User: The target is a DUF982 domain-containing protein from the Rhizobium/Agrobacterium group: MATGDWEKPVIIALPGFAHREVAGPFEALALLNEGWPTMAGAPFIKAKVACRAALEDRITPEQARRDFERAAREASRFQR

The starting antibody Fv is: VH: EVQLQQSGAELVRAGSSVKMSCKASGYTFTDRYMNWVKQRPGQGLEWIGYINPGDGSTKYNEKFKGKTTLTVDKSSSTAYMQLRSLTSEDSAVYFCARNSRIPRSGIFLYWGQGTTLTVSS VL: DISMTQGTSSLSARLGDRVTISCRASQDVNKNVNWYQQKPDGTVSLLIYYANILYSGVPSRFSGSGSGTDYSLTISTLEQEDIATYFCQQTNSLPYTFGGGTKLEIK

The two are predicted to dock like this:
């Protein structure tokens, strides 16, 4: 993959996102903005802020990865 | 602070070649793609192509294949664009524009000041 | 190639007006649209990316919207410094393509 993507993609398996491999902050931000299961939690907000920051060269992609993983875990619990 | 400093204006004869530069500072040069964009007076912007400074690989807009060559010098953090077989159609302002760290985003975060090329007969 | 059409090449408005600049793609670009401002001195800067995300440091009077093929840039309250030419760009597929630009003037 190009510079700036995550070494290991984040795997999500949420309704509407059917076992998606998310390679980096750009795809992550797109998913967070397109019908993410929960929009009120701190992990969701932090993930959006972090992915924007990575795209704007303010933080590393790996910092955004951690926040996106937290948002994905929150979303999976919400779906149960 | 990120800066992209482009070389000065060029006045050249039709049929010749020109090579212009874009010196980058304030970031790790090899970690970001560099794009080149053409702007003719009264016309919009045209993407010429990009180069990955890390390995020198390039992608060109088909319209500019054969006309342009993109290169880099890692030691001076400088990107170059060469235009060959110049015609009046090549008279334009040329910008270098640096990608976000995430190249597929296509976000051009920083732009050079532009280099004006005038091609005379 | 995906063509990007800005329906208005030149637009005049008064200070304080709400101004909307449109951009239409020849096919669905899935919000992969960025907006740039070119000041009269030729300097170009990013305003909006991914259709509606405001680049950090850009005044909040700028906003973007759209999906599919139809996108727009809005300036909620026009200021003197907003005199510029505005370009949309699609990044859905290579080659990247730009709209023809909309020159904004104060009347």
């Amino acid at each position: 993959m190009a510079t700036g993507d995550w070494e290991k993609p984040v795997i999500i398996a949420l309704p509407g996102f059917a076992h998606r491999e998310v390679a980096g902050p750009f795809e992550a931000l797109a998913l967070l903005n397109e019908g993410w299961p929960t929009m009120a939690g701190a992990p969701f907000i932090k993930a959006k802020v972090a992915c924007r920051a990575a795209l704007e060269d303010r933080i590393t992609p790996e910092q955004a990865r951690r926040d996106f993983e937290r948002a994905a875990r929150e979303a999976s619990r919400f779906q149960r | 602070e990120v800066q992209l400093q482009q070389s000065g204006a060029e006045l050249v004869r039709a049929g010749s070649s020109v090579k212009m530069s874009c010196k980058a500072s304030g970031y790790t040069f090899t970690d970001r793609y560099m794009n080149w964009v053409k702007q003719r007076p009264g016309q919009g912007l045209e993407w010429i192509g990009y180069i990955n400074p890390g390995d020198g690989s390039t992608k060109y807009n088909e319209k500019f294949k054969g006309k342009t060559t993109l290169t880099v010098d890692k030691s001076s953090s400088t990107a170059y664009m060469q235009l060959r077989s110049l015609t009046s159609e090549d008279s334009a302002v040329y910008f270098c524009a640096r990608n976000s760290r995430i190249p597929r985003s296509g976000i051009f975060l920083y732009w050079g000041q532009g280099t004006t090329l005038t091609v005379s007969s | 190639d995906i063509s990007m059409t800005q329906g208005t090449s030149s637009l005049s408005a008064r200070l304080g007006d709400r101004v909307t600049i449109s951009c239409r793609a020849s096919q669905d670009v899935n919000k992969n649209v960025n907006w740039y401002q070119q000041k009269p001195d030729g300097t170009v800067s990013l305003l909006i990316y991914y259709a509606n995300i405001l680049y950090s440091g850009v005044p909040s009077r700028f906003s973007g919207s759209g999906s599919g093929t139809d996108y727009s840039l809005t300036i909620s309250t026009l200021e003197q410094e907003d005199i510029a030419t505005y370009f949309c760009q699609q990044t859905n597929s290579l080659p990247y393509t730009f709209g023809g630009g909309t020159k904004l003037e104060i009347k």

Model: All structures and binding effects here are computed from modelled interfaces, not measured.

User: With each chain numbered sequentially, H: and L: marking the antibody's heavy and light chains, and target residues unprefixed, what do H:Pro103Gly and L:Tyr55Phe do?

Model: Predicted binding is about the same, so the starting Fv remains the working design. In CDR-H3, glycine trades proline's contact with Ala2 for a backbone-to-backbone hydrogen bond with Thr3. In CDR-L2, phenylalanine rests against Glu56 as tyrosine does, suggesting that this contact needs no hydroxyl.

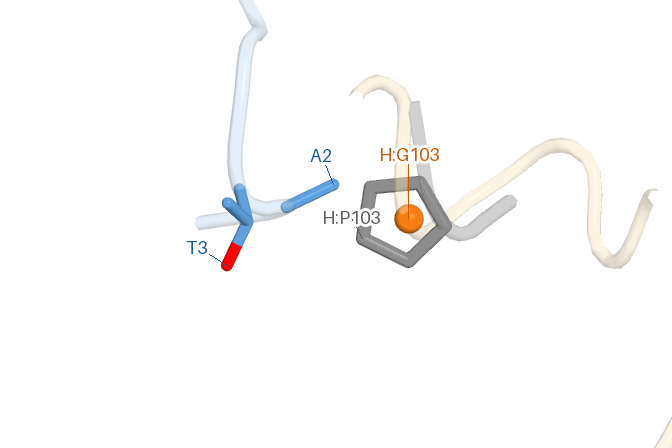
H:Pro103Gly is shown near Ala2 and Thr3, with the old residue gray, the new one orange and the target's residues blue. Only one of the repeated predictions is pictured each time, with dashes for its possible hydrogen bonds; the text counts only contacts that most of the models share.

User: What about H:Asp31Gly with H:Leu109Phe?

Model: The modelled interaction hardly changes, and neither substitution is kept. Glycine in CDR-H1 gives up only a faint contact with Thr3. Phenylalanine lies against Leu55 and Glu56, where leucine meets Glu56 and Asp57. Elsewhere, CDR-H3 gains contacts with Thr3 and Asp5 but loses its Pro25 contact and hydrogen bonds to Leu55 and Asp57, possibly an even trade.

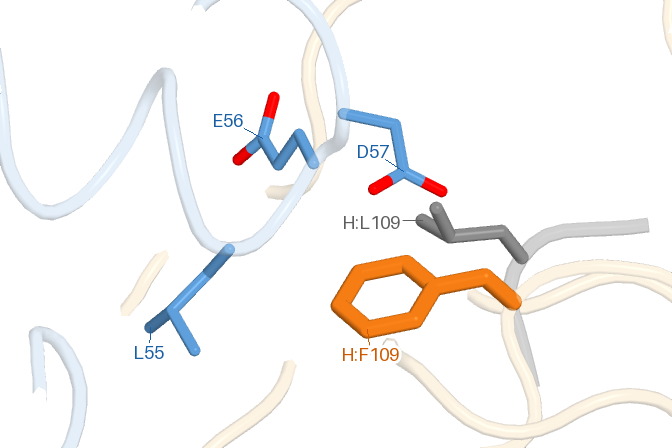
H:Leu109Phe is shown with Leu55, Glu56 and Asp57.

User: How does a candidate with H:Leu109Ile and L:Tyr50Gln fare?

Model: It is predicted to weaken binding greatly and is dropped. Originally, H:Leu109 touches Glu56 and Asp57, while L:Tyr50 covers the helical Phe26 and Ala30. The candidate cannot be placed reliably, so its contacts are unknown. Polar glutamine may suit that nonpolar patch poorly, though isoleucine's different branching could also matter.

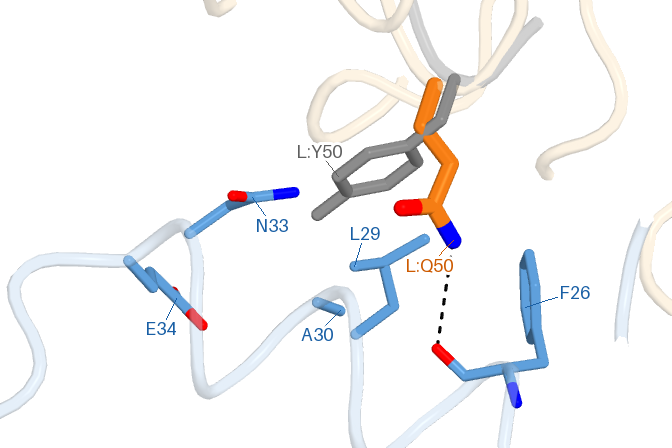
L:Tyr50Gln is shown with Phe26, Leu29, Ala30, Asn33 and Glu34.

User: And L:Tyr49Asn with L:Ile53Val?

Model: This pair is predicted to destabilize the complex severely, so the working design stands. The framework tyrosine lies against Leu55 and Glu56 and hydrogen-bonds to the latter, while the CDR-L2 isoleucine contacts Leu29 and Arg52. Shorter side chains may fail to reach these residues, but there is no trustworthy structure to confirm it.

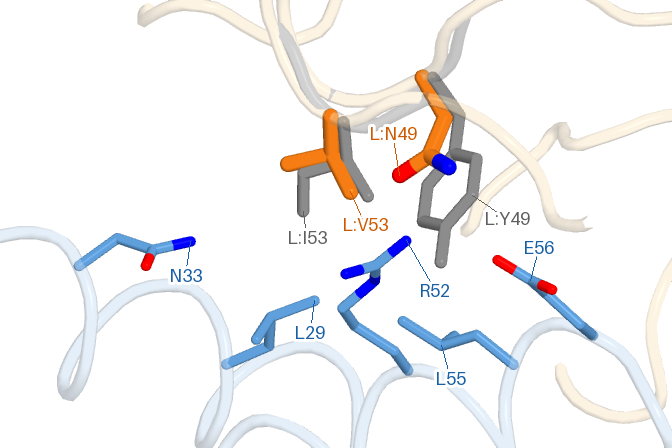
L:Tyr49Asn and L:Ile53Val are laid onto the earlier design's pose near Leu29, Arg52, Leu55 and Glu56.

User: What happens with H:Pro103Thr and L:Tyr55Arg?

Model: The modelled interaction gets stronger, and this becomes the working design. Threonine, which has the backbone NH that proline lacks, exchanges the Ala2 contact for a backbone hydrogen bond with Thr3, and H:Ile102 reaches Pro61. Arginine only grazes Glu56, where tyrosine packs, and L:Ser56 loses side-chain hydrogen bonds to Glu56 and Arg58. The earlier glycine candidate makes the same gains without benefit, so the contacts do not explain this result.

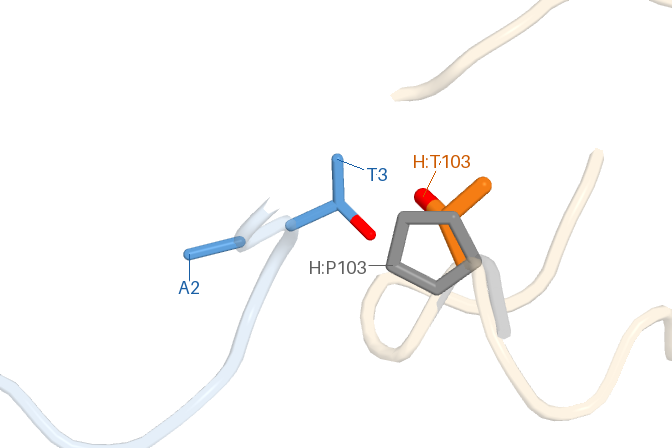
H:Pro103Thr is shown with Ala2 and Thr3.

User: What do H:Ile102Leu and H:Ser105Asn do?

Model: Predicted binding becomes much weaker, and both are discarded. In the working design, isoleucine nestles among Gly4, Pro25, Leu55 and Pro61, and serine sits against Phe26. The candidate has no dependable placement. Leucine's altered shape or asparagine's extra bulk may fit badly here, but their effects cannot be separated.

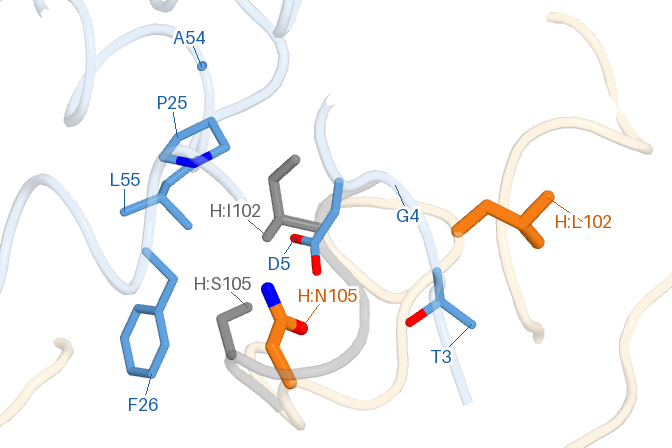
H:Ile102Leu and H:Ser105Asn are laid onto the earlier design's pose near Gly4, Pro25, Phe26 and Leu55.

User: How about H:Arg101Val with L:Ser56Gln?

Model: Together they are predicted to stabilize the complex, and both carry forward. Valine retains arginine's Pro61 contact and backbone hydrogen bond to Asp57, and now packs against Asp57 too. Glutamine keeps the backbone bond to Glu56 and, being longer than serine, lies against Arg58. Added packing at either site may account for the gain.

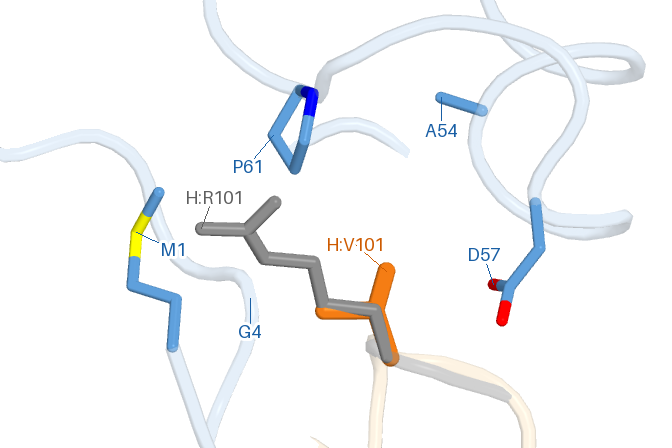
H:Arg101Val is shown with Gly4, Ala54, Asp57 and Pro61.

User: What follows from H:Ile102Val and L:Tyr96Phe?

Model: The pair is predicted to strengthen binding and joins the working design. Valine keeps the contacts with Gly4, Pro25 and Leu55 and adds Phe26. H:Val101 gains Gly4 but lets go of Asp57, and H:Thr103 loses its bond to Thr3. Neither ring at L:96, in CDR-L3, steadily touches the target. Valine shares isoleucine's beta branching and may fit more neatly, although an indirect contribution from L:Phe96 is possible.

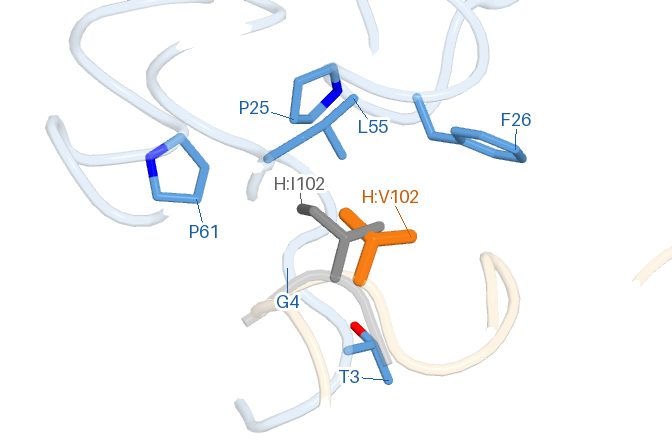
H:Ile102Val is shown with Gly4, Pro25, Phe26 and Leu55.

User: And L:Asn32Arg with L:Tyr50Leu?

Model: The modelled interaction grows stronger, making this the working design. In CDR-L1, arginine packs against Phe26, which asparagine only brushes. Leucine preserves tyrosine's contacts with Phe26 and Ala30 and adds Leu29, while H:Leu109 loses Asp57. The pair plausibly covers this hydrophobic helix face more fully, with no need for a ring at L:50.

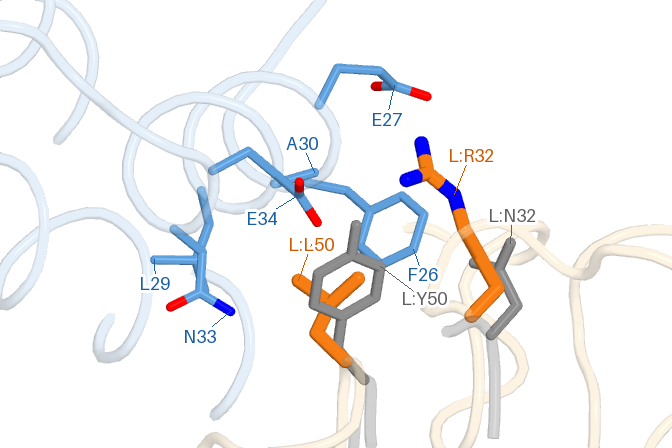
L:Tyr50Leu and L:Asn32Arg are shown with Phe26, Glu27, Leu29 and Ala30.

User: What is the effect of H:Arg32Tyr and L:Arg32Trp?

Model: They are predicted to weaken binding, so both arginines stay. In CDR-H1, tyrosine still touches Asp57 but cannot replace the salt bridge. Tryptophan keeps the light chain's contact with Phe26. H:Val101 and H:Leu109 regain contacts with Asp57, yet the loss of positive charge beside an acidic surface may outweigh them.

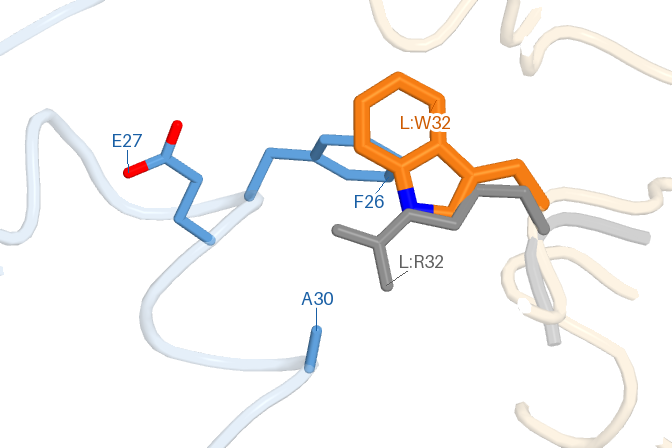
L:Arg32Trp is shown with Phe26, Glu27 and Ala30.

User: How do H:Val101Met and H:Leu109Phe compare?

Model: The modelled interaction gets far weaker, and the candidate is set aside. Methionine adds Ala54 to valine's Gly4 and Pro61 contacts, and phenylalanine adds Leu55 to Glu56. H:Ile107 also meets Phe26, and L:Arg32 pairs with Glu34. However, H:Ser100 loses its hydrogen bond to the Leu55 backbone, and H:Val102 loses Gly4 and Leu55. Extra bulk may displace CDR-H3. Since H:Leu109Phe also appears in a neutral candidate, methionine or the changed surroundings may be responsible.

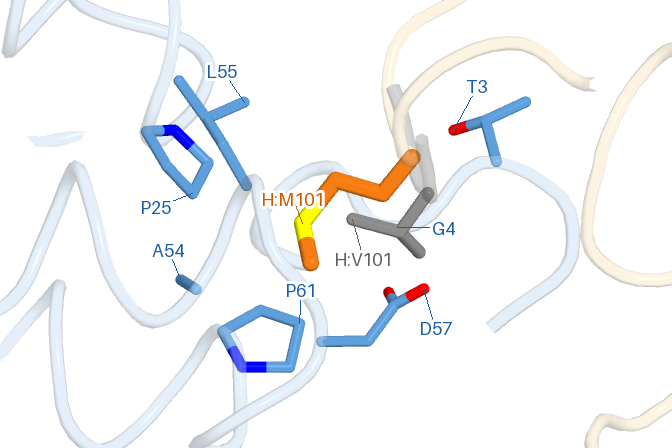
H:Val101Met is shown with Gly4, Ala54, Leu55 and Pro61.

User: What about H:Asp31Tyr with H:Arg98Lys?

Model: Predicted stability stays about level, and neither is adopted. Tyrosine skims Met1, where aspartate has no steady partner. Lysine in CDR-H3 preserves the salt bridge to Asp57, suggesting that either positive side chain serves. Further Asp57 contacts from H:Arg32, H:Val101 and H:Leu109 bring no evident benefit.

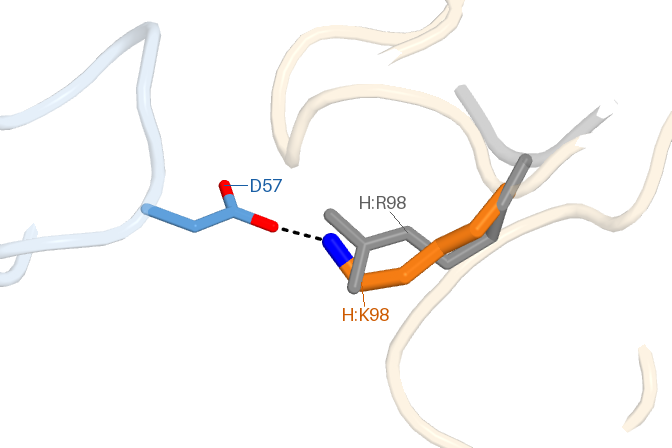
H:Arg98Lys is shown with Asp57.

User: And H:Arg32Lys with H:Arg104Pro?

Model: These are predicted to destabilize the complex sharply and are left out. In the working design, H:Arg32 forms a salt bridge with Asp57, and H:Arg104 with Asp5 and Glu27. No reliable arrangement emerges for the candidate. Proline removes a charge and constrains the loop, making it a likely cause, but lysine's shorter reach could contribute.

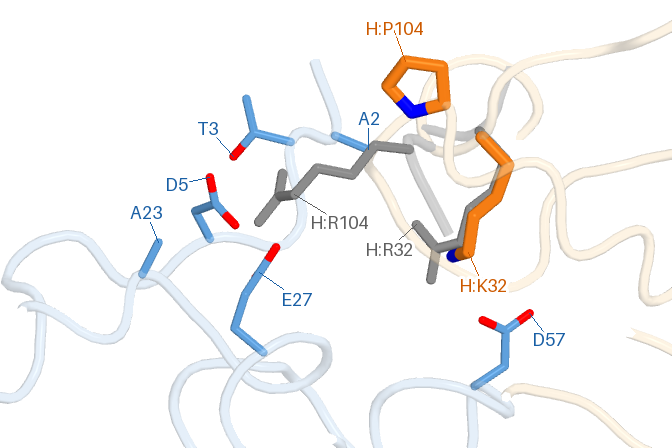
H:Arg104Pro and H:Arg32Lys are laid onto the earlier design's pose near Asp5, Glu27 and Asp57.

User: What if H:Arg98Lys comes with H:Asp31Val?

Model: There is little change in predicted binding, so the working design holds. Lysine again takes over arginine's salt bridge, and the same additional Asp57 contacts appear. Valine makes only glancing contact with Thr3, consistent with H:31 lying at the rim of the interface.

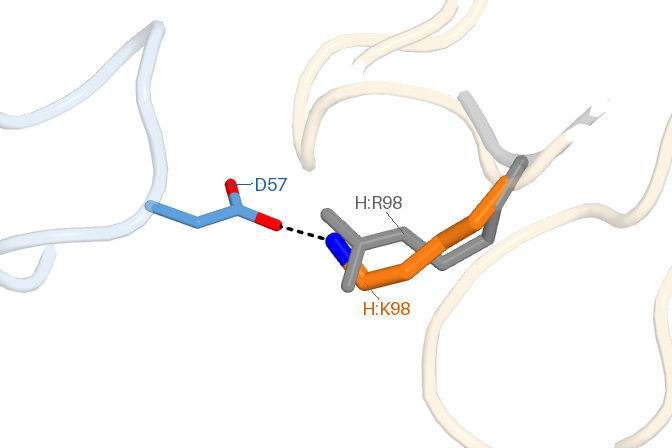
H:Arg98Lys is shown beside Asp57.

User: How does H:Asp31Lys with L:Lys31Arg fare?

Model: The modelled interaction is about as strong as before, and neither is retained. Lysine at H:31 merely brushes Thr3. Arginine in CDR-L1 reproduces lysine's packing and salt bridge with Glu34, so charge probably matters more there than exact shape.

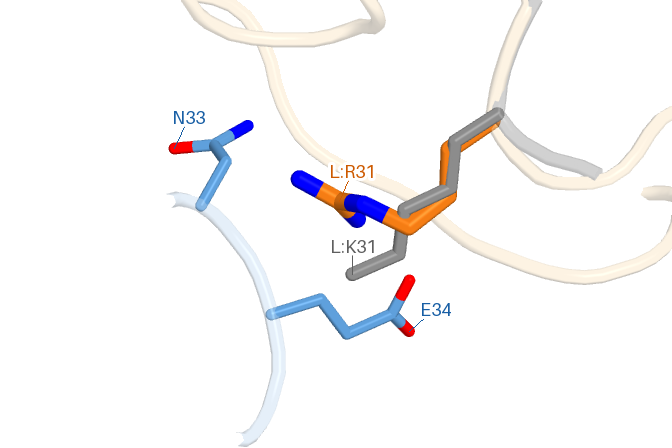
L:Lys31Arg is shown with Asn33 and Glu34.

User: What do H:Val102Trp and L:Ile53Asp do?

Model: They are predicted to weaken binding by a wide margin and are not kept. The binder shifts, and tryptophan finds no steady contact in place of valine's with Gly4, Pro25, Phe26 and Leu55. Aspartate gains a salt bridge to Arg52 but gives up isoleucine's contacts with Leu29 and Asn33. Hydrogen bonds from L:Leu54 to Arg52 and L:Gln56 to Arg58 vanish, as does the H:Val101 contact with Gly4. Tryptophan may be too large for the site, and aspartate may suit nonpolar Leu29 poorly.

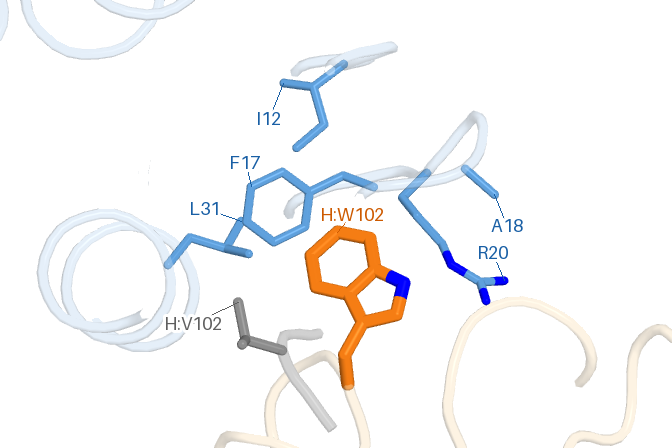
H:Val102Trp is shown near Ile12, Phe17, Ala18, Arg20 and Leu31, with the old binder laid onto the new pose.

User: Which design is best overall?

Model: It is the working design carrying H:Arg101Val, H:Ile102Val, H:Pro103Thr, L:Asn32Arg, L:Tyr50Leu, L:Tyr55Arg, L:Ser56Gln and L:Tyr96Phe. It is predicted to bind far more strongly than the start, with a confidently modelled interface.

Its sequence is: VH: EVQLQQSGAELVRAGSSVKMSCKASGYTFTDRYMNWVKQRPGQGLEWIGYINPGDGSTKYNEKFKGKTTLTVDKSSSTAYMQLRSLTSEDSAVYFCARNSVVTRSGIFLYWGQGTTLTVSS VL: DISMTQGTSSLSARLGDRVTISCRASQDVNKRVNWYQQKPDGTVSLLIYLANILRQGVPSRFSGSGSGTDYSLTISTLEQEDIATYFCQQTNSLPFTFGGGTKLEIK

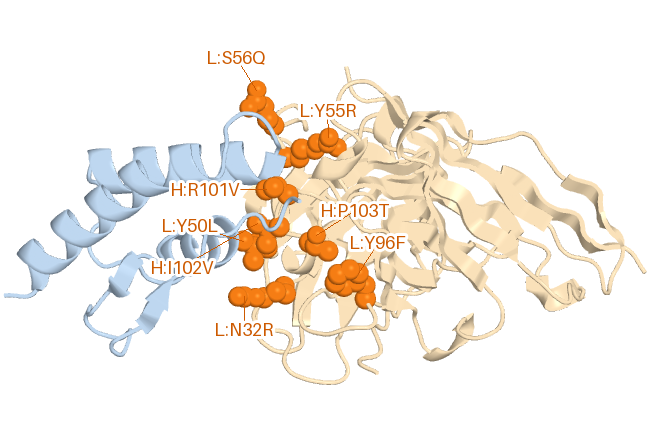
The whole final complex is shown with the target pale blue, the binder pale orange and side chains that differ from the start as orange spheres.

User: What does this target want from a binder?

Model: The predictions favor compact nonpolar side chains on its hydrophobic surface: valines at H:101 and H:102 against Gly4, Pro25, Phe26, Leu55 and Pro61, with L:Leu50 and L:Ile53 around Leu29, and L:Arg32 helping to cover Phe26.

They also favor positive charges facing its acidic residues: H:Arg32 and H:Arg98 at Asp57, H:Arg104 at Asp5 and Glu27, and L:Lys31 at Glu34. Either lysine or arginine appears acceptable at H:98 and L:31, while H:31 tolerates varied chemistry. Hydrogen bonds complete the interface, from H:Ser100 to Leu55, L:Tyr49 to Glu56, L:Asn52 to Asn33, the L:Leu54 backbone to Arg52, and L:Gln56 to Glu56 and Arg58.

Because the substitutions come in pairs, individual blame is uncertain. Still, the predictions argue against replacing those valines with bulky residues, putting polar residues at L:50 or L:53, shortening L:Tyr49, removing the charge at H:32 or placing proline at H:104.